Minibinder designs against a bulb-type lectin domain

A phenylalanine, with its broad aromatic ring, lay on one of the strands that formed the binding site of the target, a bulb-type lectin domain-containing protein from a marine metagenome. Around it were other hydrophobic side chains, mixed with polar and charged ones. All structures here were computed, and every effect on binding was a judgement drawn from a predicted interface, not a measurement.

Target sequence: MANSIINSQGRSVLHIDSDDGAITLAELKATNEATVVSADIVEMFWQTATSIAIDRGGTEVHTFTGTGHWNLTAAGTVLSGTNTADIGINVSGDSYAIIVVHKQYTGG

Starting sequence of the 70-residue helical minibinder: SPYGLSEEEVAALMEPAARRFIKIGLKHYTKEEVERQIRELFAAMFGEEYGEEALRRYRAAYAEYERANQ

Each design was built on the best sequence so far, called the working design, and compared with it. Substitutions were always in the binder. The starting sequence could not be placed reliably on the target, so none of its residues had known contacts.

Design 1 changed alanine 12 to serine and phenylalanine 21 to tyrosine, both in the first helix. The variant was predicted to be less able to bind the target. Its placement remained uncertain. Each substitution added a hydroxyl group to a nonpolar side chain, but their effects could not be separated.

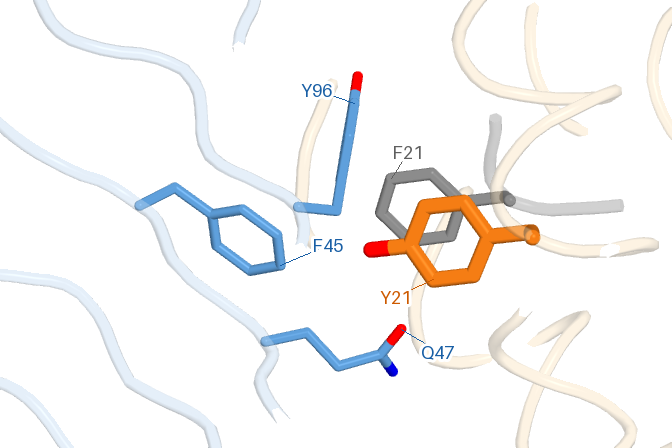
Phenylalanine 21 to tyrosine near target Phe45, Gln47 and Tyr96, with the old side chain in gray, the new one in orange and target residues in blue. In every panel, a dashed line is a polar contact in that particular model; the description keeps to bonds found in a majority of the models.

Design 2 changed lysine 23 to methionine in the first helix, replacing a positive charge with a nonpolar side chain of similar length. It was expected to bind about as well as the working design, and it likewise lacked a dependable binding position.

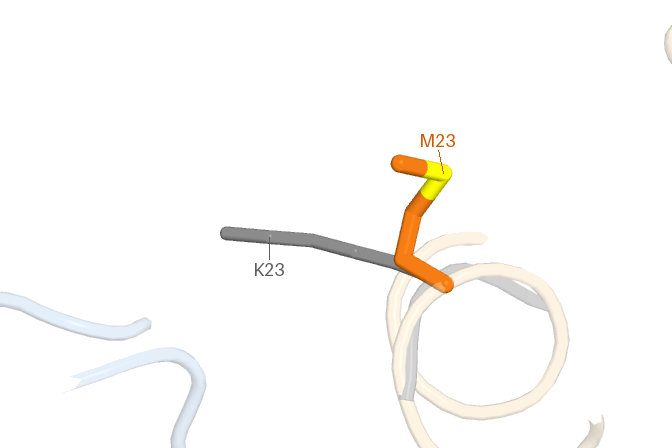
Lysine 23 to methionine, with the old binder laid onto the new pose and no target residue close enough to draw.

Design 3 changed alanine 17 to phenylalanine in the first helix and tyrosine 29 to serine in the following loop. With these in place, predicted binding fell. One aromatic ring had been added and another removed, and no trustworthy contacts showed which mattered.

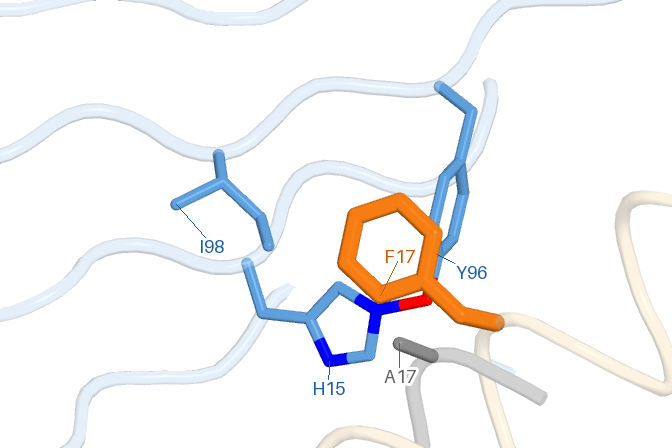
Alanine 17 to phenylalanine, with target His15, Tyr96 and Ile98.

Design 4 changed leucine 13 to valine in the first helix and leucine 41 to tyrosine in the second. The modelled hold on the target was about the same. Shrinking one side chain while enlarging the other left the binding position unresolved.

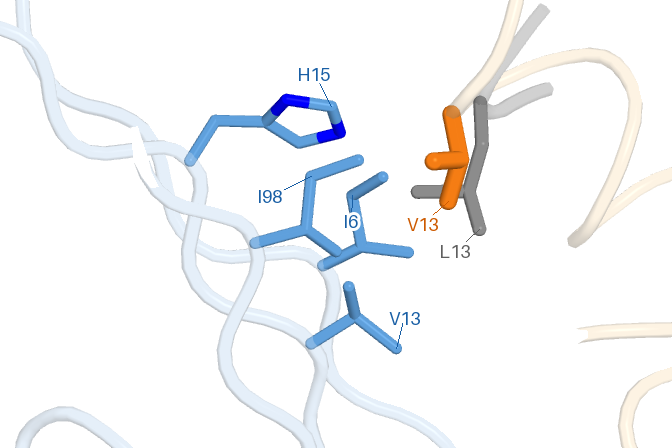
Leucine 13 to valine, with target Ile6, Val13, His15 and Ile98.

Design 5 changed leucine 41 to lysine and methionine 45 to valine, a turn apart in the second helix. The predicted interaction suffered, and the complex was still ill defined. A charge on a hydrophobic stretch could have been costly, as could valine's shorter reach and lower preference for helices.

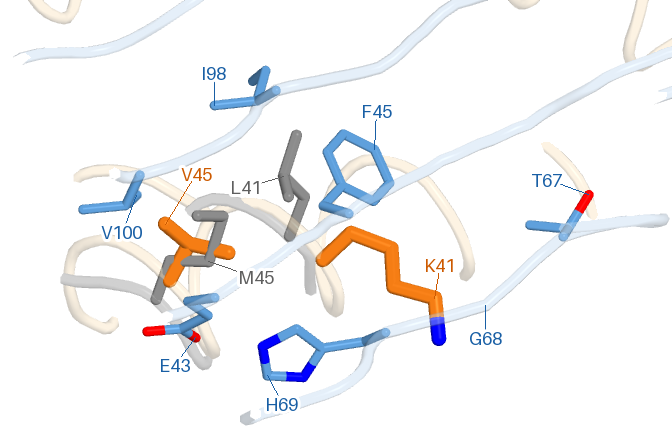
Leucine 41 to lysine and methionine 45 to valine, with target residues including Glu43, Phe45, His69 and Ile98.

Design 6 changed glycine 25 to valine and lysine 27 to leucine, late in the first helix. The pair was predicted to leave the binder less able to bind. Both added hydrophobic surface, but with no settled placement the cause of the decline was unclear.

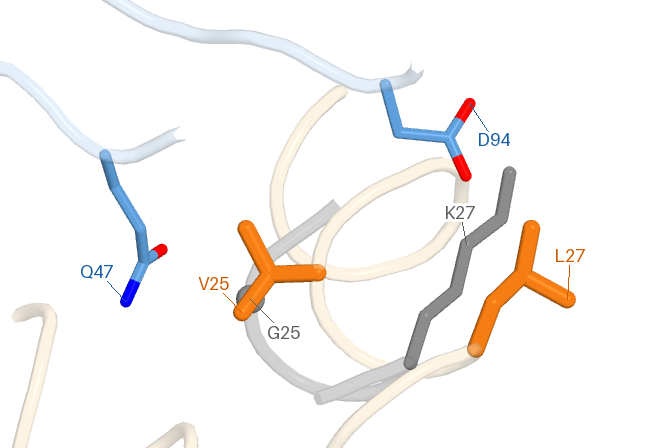
Glycine 25 to valine and lysine 27 to leucine, with target Gln47 and Asp94.

Design 7 changed glycine 4 to alanine and leucine 5 to glutamate in the N-terminal loop. It was expected to bind less avidly than the working design. No reliable contacts emerged to distinguish the loss of glycine's flexibility from the exchange of leucine for a charge.

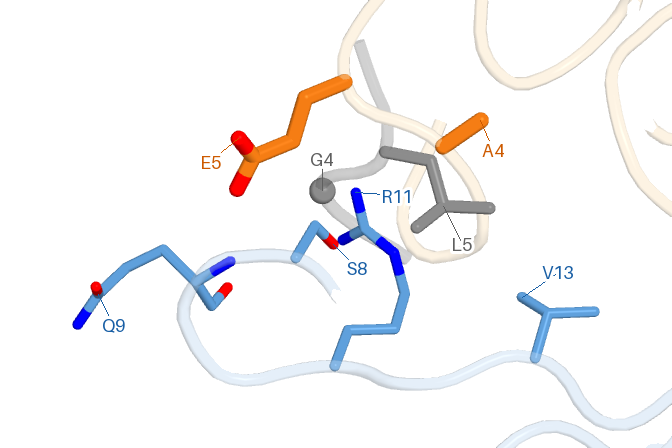
Glycine 4 to alanine and leucine 5 to glutamate, with target Ser8, Gln9, Arg11 and Val13.

Design 8 changed phenylalanine 21 to methionine and leucine 41 to phenylalanine, removing a ring from the first helix and adding one to the second. Predicted binding stayed level. Both positions remained hydrophobic, and the binder's position remained in doubt.

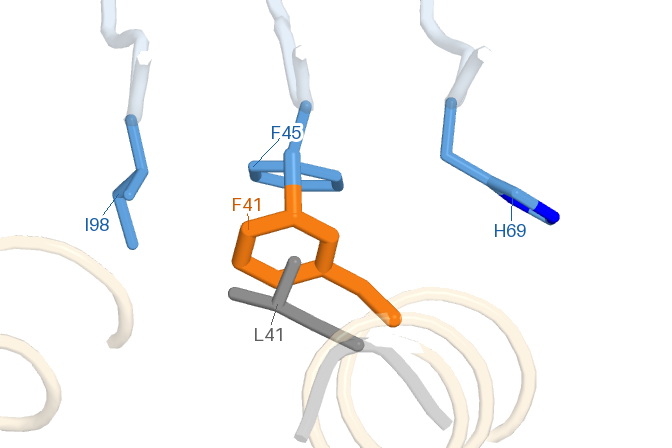
Leucine 41 to phenylalanine, with target Phe45, His69 and Ile98.

Design 9 changed alanine 54 to threonine in the third helix. The computed hold on the target was essentially unchanged. The slightly larger, polar side chain produced no dependable complex, and the starting sequence was still the working design.

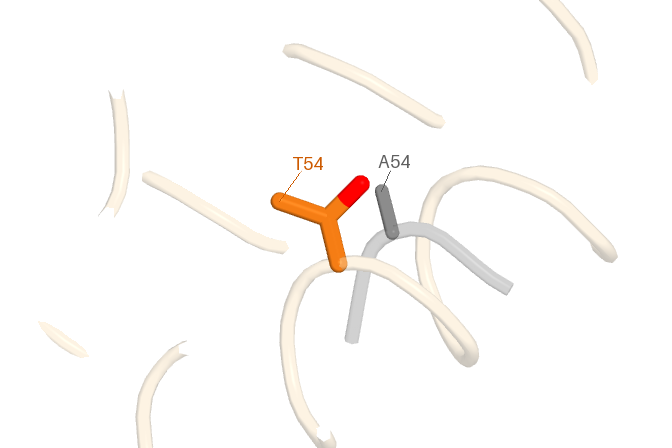
Alanine 54 to threonine, with no target residue near enough to be shown.

Design 10 changed glutamate 9 to glutamine in the first helix and glutamate 66 to leucine in the third, neither residue having any established contact. The predicted interaction benefited, and this became the working design. The binder now had a credible position on the target, with its Gln9 resting against target Ile6, while its Leu66 made no consistent contact. A neutral amide may have suited the nonpolar isoleucine better than a carboxylate did. Leu66 could also have helped indirectly, however, and neither substitution was tried alone.

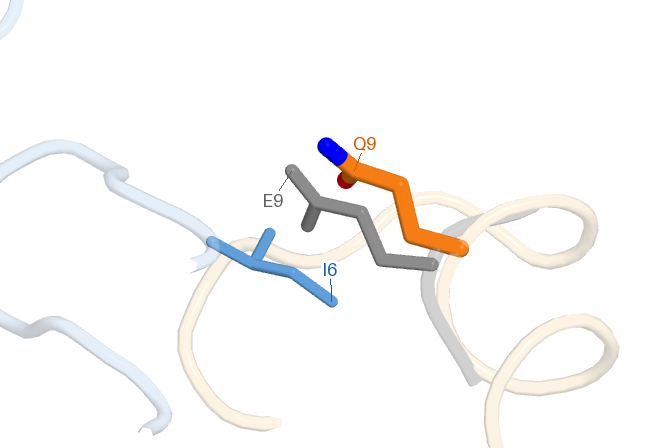
Glutamate 9 to glutamine beside target Ile6, with the old binder laid onto the new pose.

Design 11 changed phenylalanine 21 to leucine. The ring had lain against target Phe45 and Gln47. The variant was predicted to be less able to bind, and it could no longer be placed reliably. Leucine probably could not reproduce the broad, flat contact with target Phe45. The earlier tyrosine and methionine variants offered little further evidence, since both were paired with other substitutions in poorly placed binders.

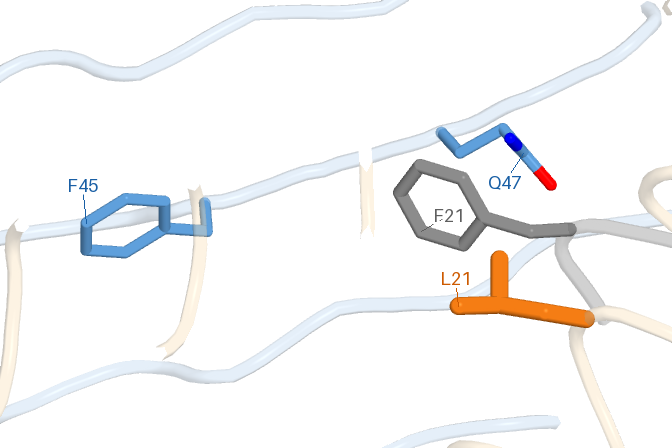
Phenylalanine 21 to leucine, with target Phe45 and Gln47.

Design 12 combined phenylalanine 21 to leucine with phenylalanine 46 to isoleucine. The binder's Phe21 had touched target Phe45 and Gln47, whereas its Phe46, in the second helix, had no consistent target contact. The variant was expected to bind far less avidly than the working design, and it too had no clear position. The drop exceeded that for Leu21 alone, suggesting an added cost from Ile46. The contacts did not explain this, though Phe46 may have supported the binder's own fold.

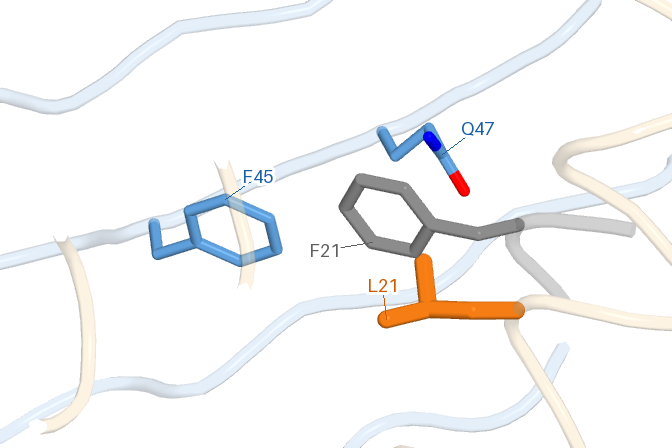
Phenylalanine 21 to leucine in the double variant, with target Phe45 and Gln47.

Design 13 changed leucine 41 to glycine in the second helix, where the leucine had pressed against target Phe45. Predicted binding rose sharply, and this became the working design. Gly41 only grazed Phe45, but new contacts appeared elsewhere: binder Phe42 met target Phe45, binder Ile24 met target Thr48, and binder Gln37 met target Thr67. Binder Leu13 lost its contact with target Ile6.

Glycine usually destabilizes a helix, but here removing the side chain probably let the binder settle around the target's ring. This was consistent with the lack of improvement in designs carrying bulky tyrosine, lysine or phenylalanine at position 41, although each had a second substitution.

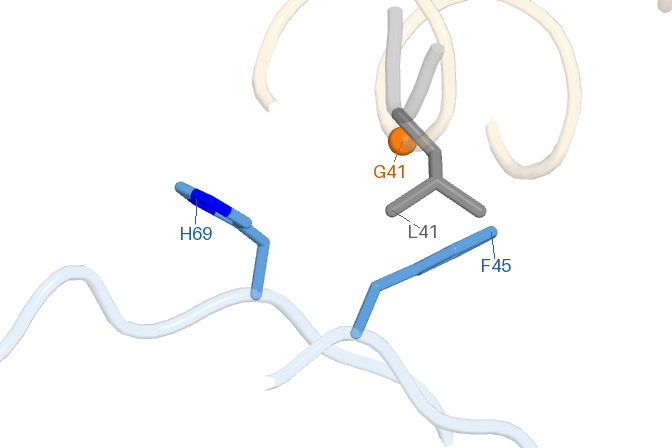
Leucine 41 to glycine, with target Phe45 and His69.

Design 14 changed tyrosine 3 to histidine in the N-terminal loop and leucine 13 to tryptophan in the first helix. Tyr3 had lain against target Arg11 and Val100, with a hydrogen bond to target Glu43 and another from its backbone to target Ser8. Leu13 had touched target His15 and Ile98, and its backbone had hydrogen-bonded to target Tyr96. The modelled hold on the target tightened, and both substitutions entered the working design.

His3 stayed against Arg11 and Val100, giving up the two earlier hydrogen bonds for one to Arg11. Trp13 kept the leucine's contacts and also reached target Ile6 and Val13. The large indole ring plausibly covered more of this mostly hydrophobic patch, but the gain could not be assigned to either substitution alone.

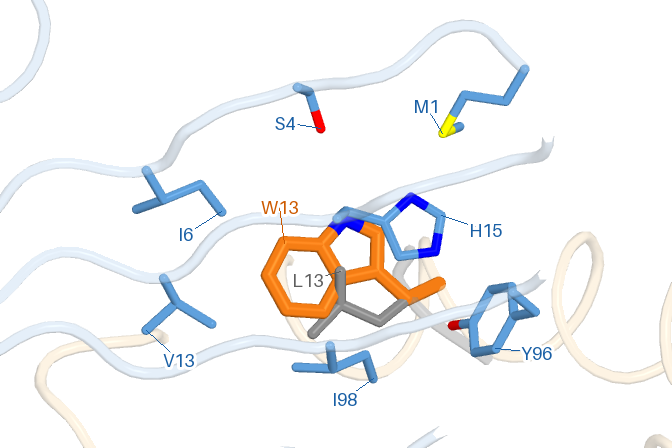
Leucine 13 to tryptophan, with target residues including Ile6, Val13, His15, Tyr96 and Ile98.

Design 15 changed histidine 3 to arginine and tyrosine 29 to leucine, both in loops. His3 had touched target Arg11 and Val100 and hydrogen-bonded to Arg11. Tyr29 had rested against target Thr67, hydrogen-bonding to both its side chain and its backbone. The predicted interaction suffered.

Arg3 formed a salt bridge with target Glu43, stayed against Val100 and bonded to Arg11 through its backbone. Leu29 lost Thr67 and merely brushed target Gln47. Binder Arg20 also stopped resting against target Asp17, as did binder Met45 against target His69. Losing the tyrosine's hydrogen bonds may have outweighed the new salt bridge, which would fit the decline in the design carrying Ser29. A positive charge near target Arg11 was another possible cost.

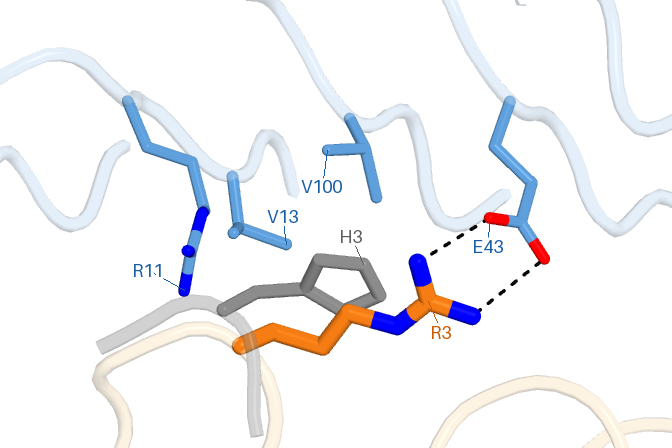
Histidine 3 to arginine, with target Arg11, Val13, Glu43 and Val100.

Design 16 changed isoleucine 38 to lysine in the second helix. The isoleucine had made only glancing contact with target Phe45. The variant was predicted to be far less able to bind, and its position on the target became uncertain. So small a contact could hardly account for the loss. More likely, the charge disrupted a hydrophobic region within the binder or at the edge of the interface.

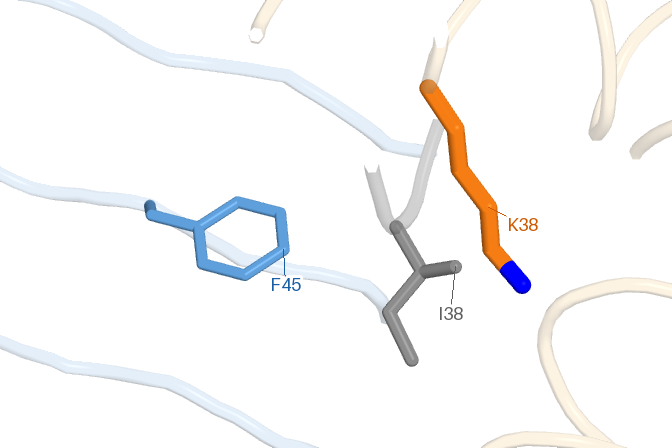
Isoleucine 38 to lysine near target Phe45, with the variant laid onto the earlier design's pose.

Design 17 changed tryptophan 13 to glutamine. The tryptophan had spanned target Ile6, Val13, His15 and Ile98, with a backbone hydrogen bond to target Tyr96. The variant was expected to bind far less avidly than the working design. Gln13 retained the backbone bond and the contacts with His15 and Ile98, and added a hydrogen bond to His15, but it no longer reached Ile6 or Val13. One polar bond apparently could not replace that hydrophobic coverage. This single substitution showed the value of tryptophan more directly than design 14 had.

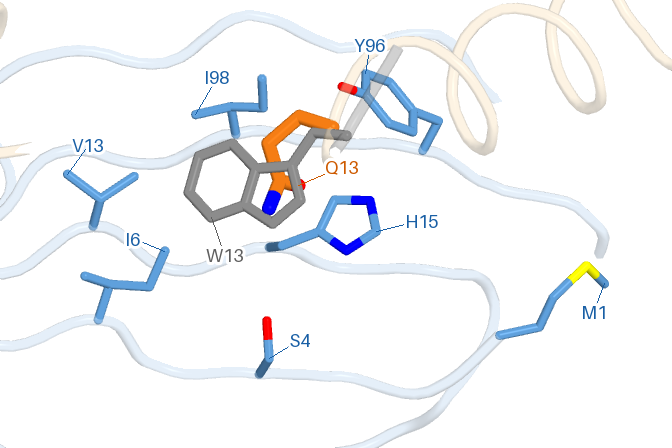
Tryptophan 13 to glutamine, with target residues including Ile6, Val13, His15, Tyr96 and Ile98.

The best overall was design 14, which carried tyrosine 3 to histidine, glutamate 9 to glutamine, leucine 13 to tryptophan, leucine 41 to glycine and glutamate 66 to leucine. It was predicted to bind far better than the starting sequence, with a confidently modelled interface.

Final sequence: SPHGLSEEQVAAWMEPAARRFIKIGLKHYTKEEVERQIREGFAAMFGEEYGEEALRRYRAAYAEYLRANQ

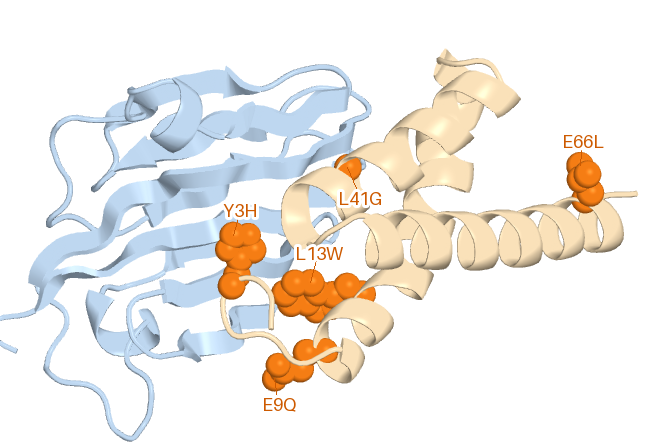
The whole final complex, with the target in pale blue, the binder in pale orange and side chains that differ from the start as orange spheres.

Overall, the predictions favored hydrophobic coverage of two patches on the target's strands. The patch formed by target Ile6, Val13, His15 and Ile98 suited a large aromatic residue, tryptophan, at binder position 13, with Leu5 and a neutral Gln9 also touching Ile6. The patch around target Phe45 suited phenylalanine at binder position 21, accompanied by Phe42 and Met45, with glycine leaving room at position 41. Binder Phe46 joined Phe42 and Met45 against target Ile98.

Polar contacts surrounded these patches in the final model. Binder His3 hydrogen-bonded to target Arg11, binder Tyr29 to target Thr67, and binder Gln37 and the Gly25 backbone to target Gln47. Binder Arg20 formed salt bridges with target Asp17 and Asp94, and binder Lys23 with Asp94, although none of these polar contacts was tested alone in a well-placed complex. The predictions argued against a smaller polar residue at binder position 13, leucine at 21, a charge at 38 and bulk at 41, and more tentatively against removing Tyr29 or Phe46. They did not reward a new hydrogen bond or salt bridge that came with the loss of broader contact.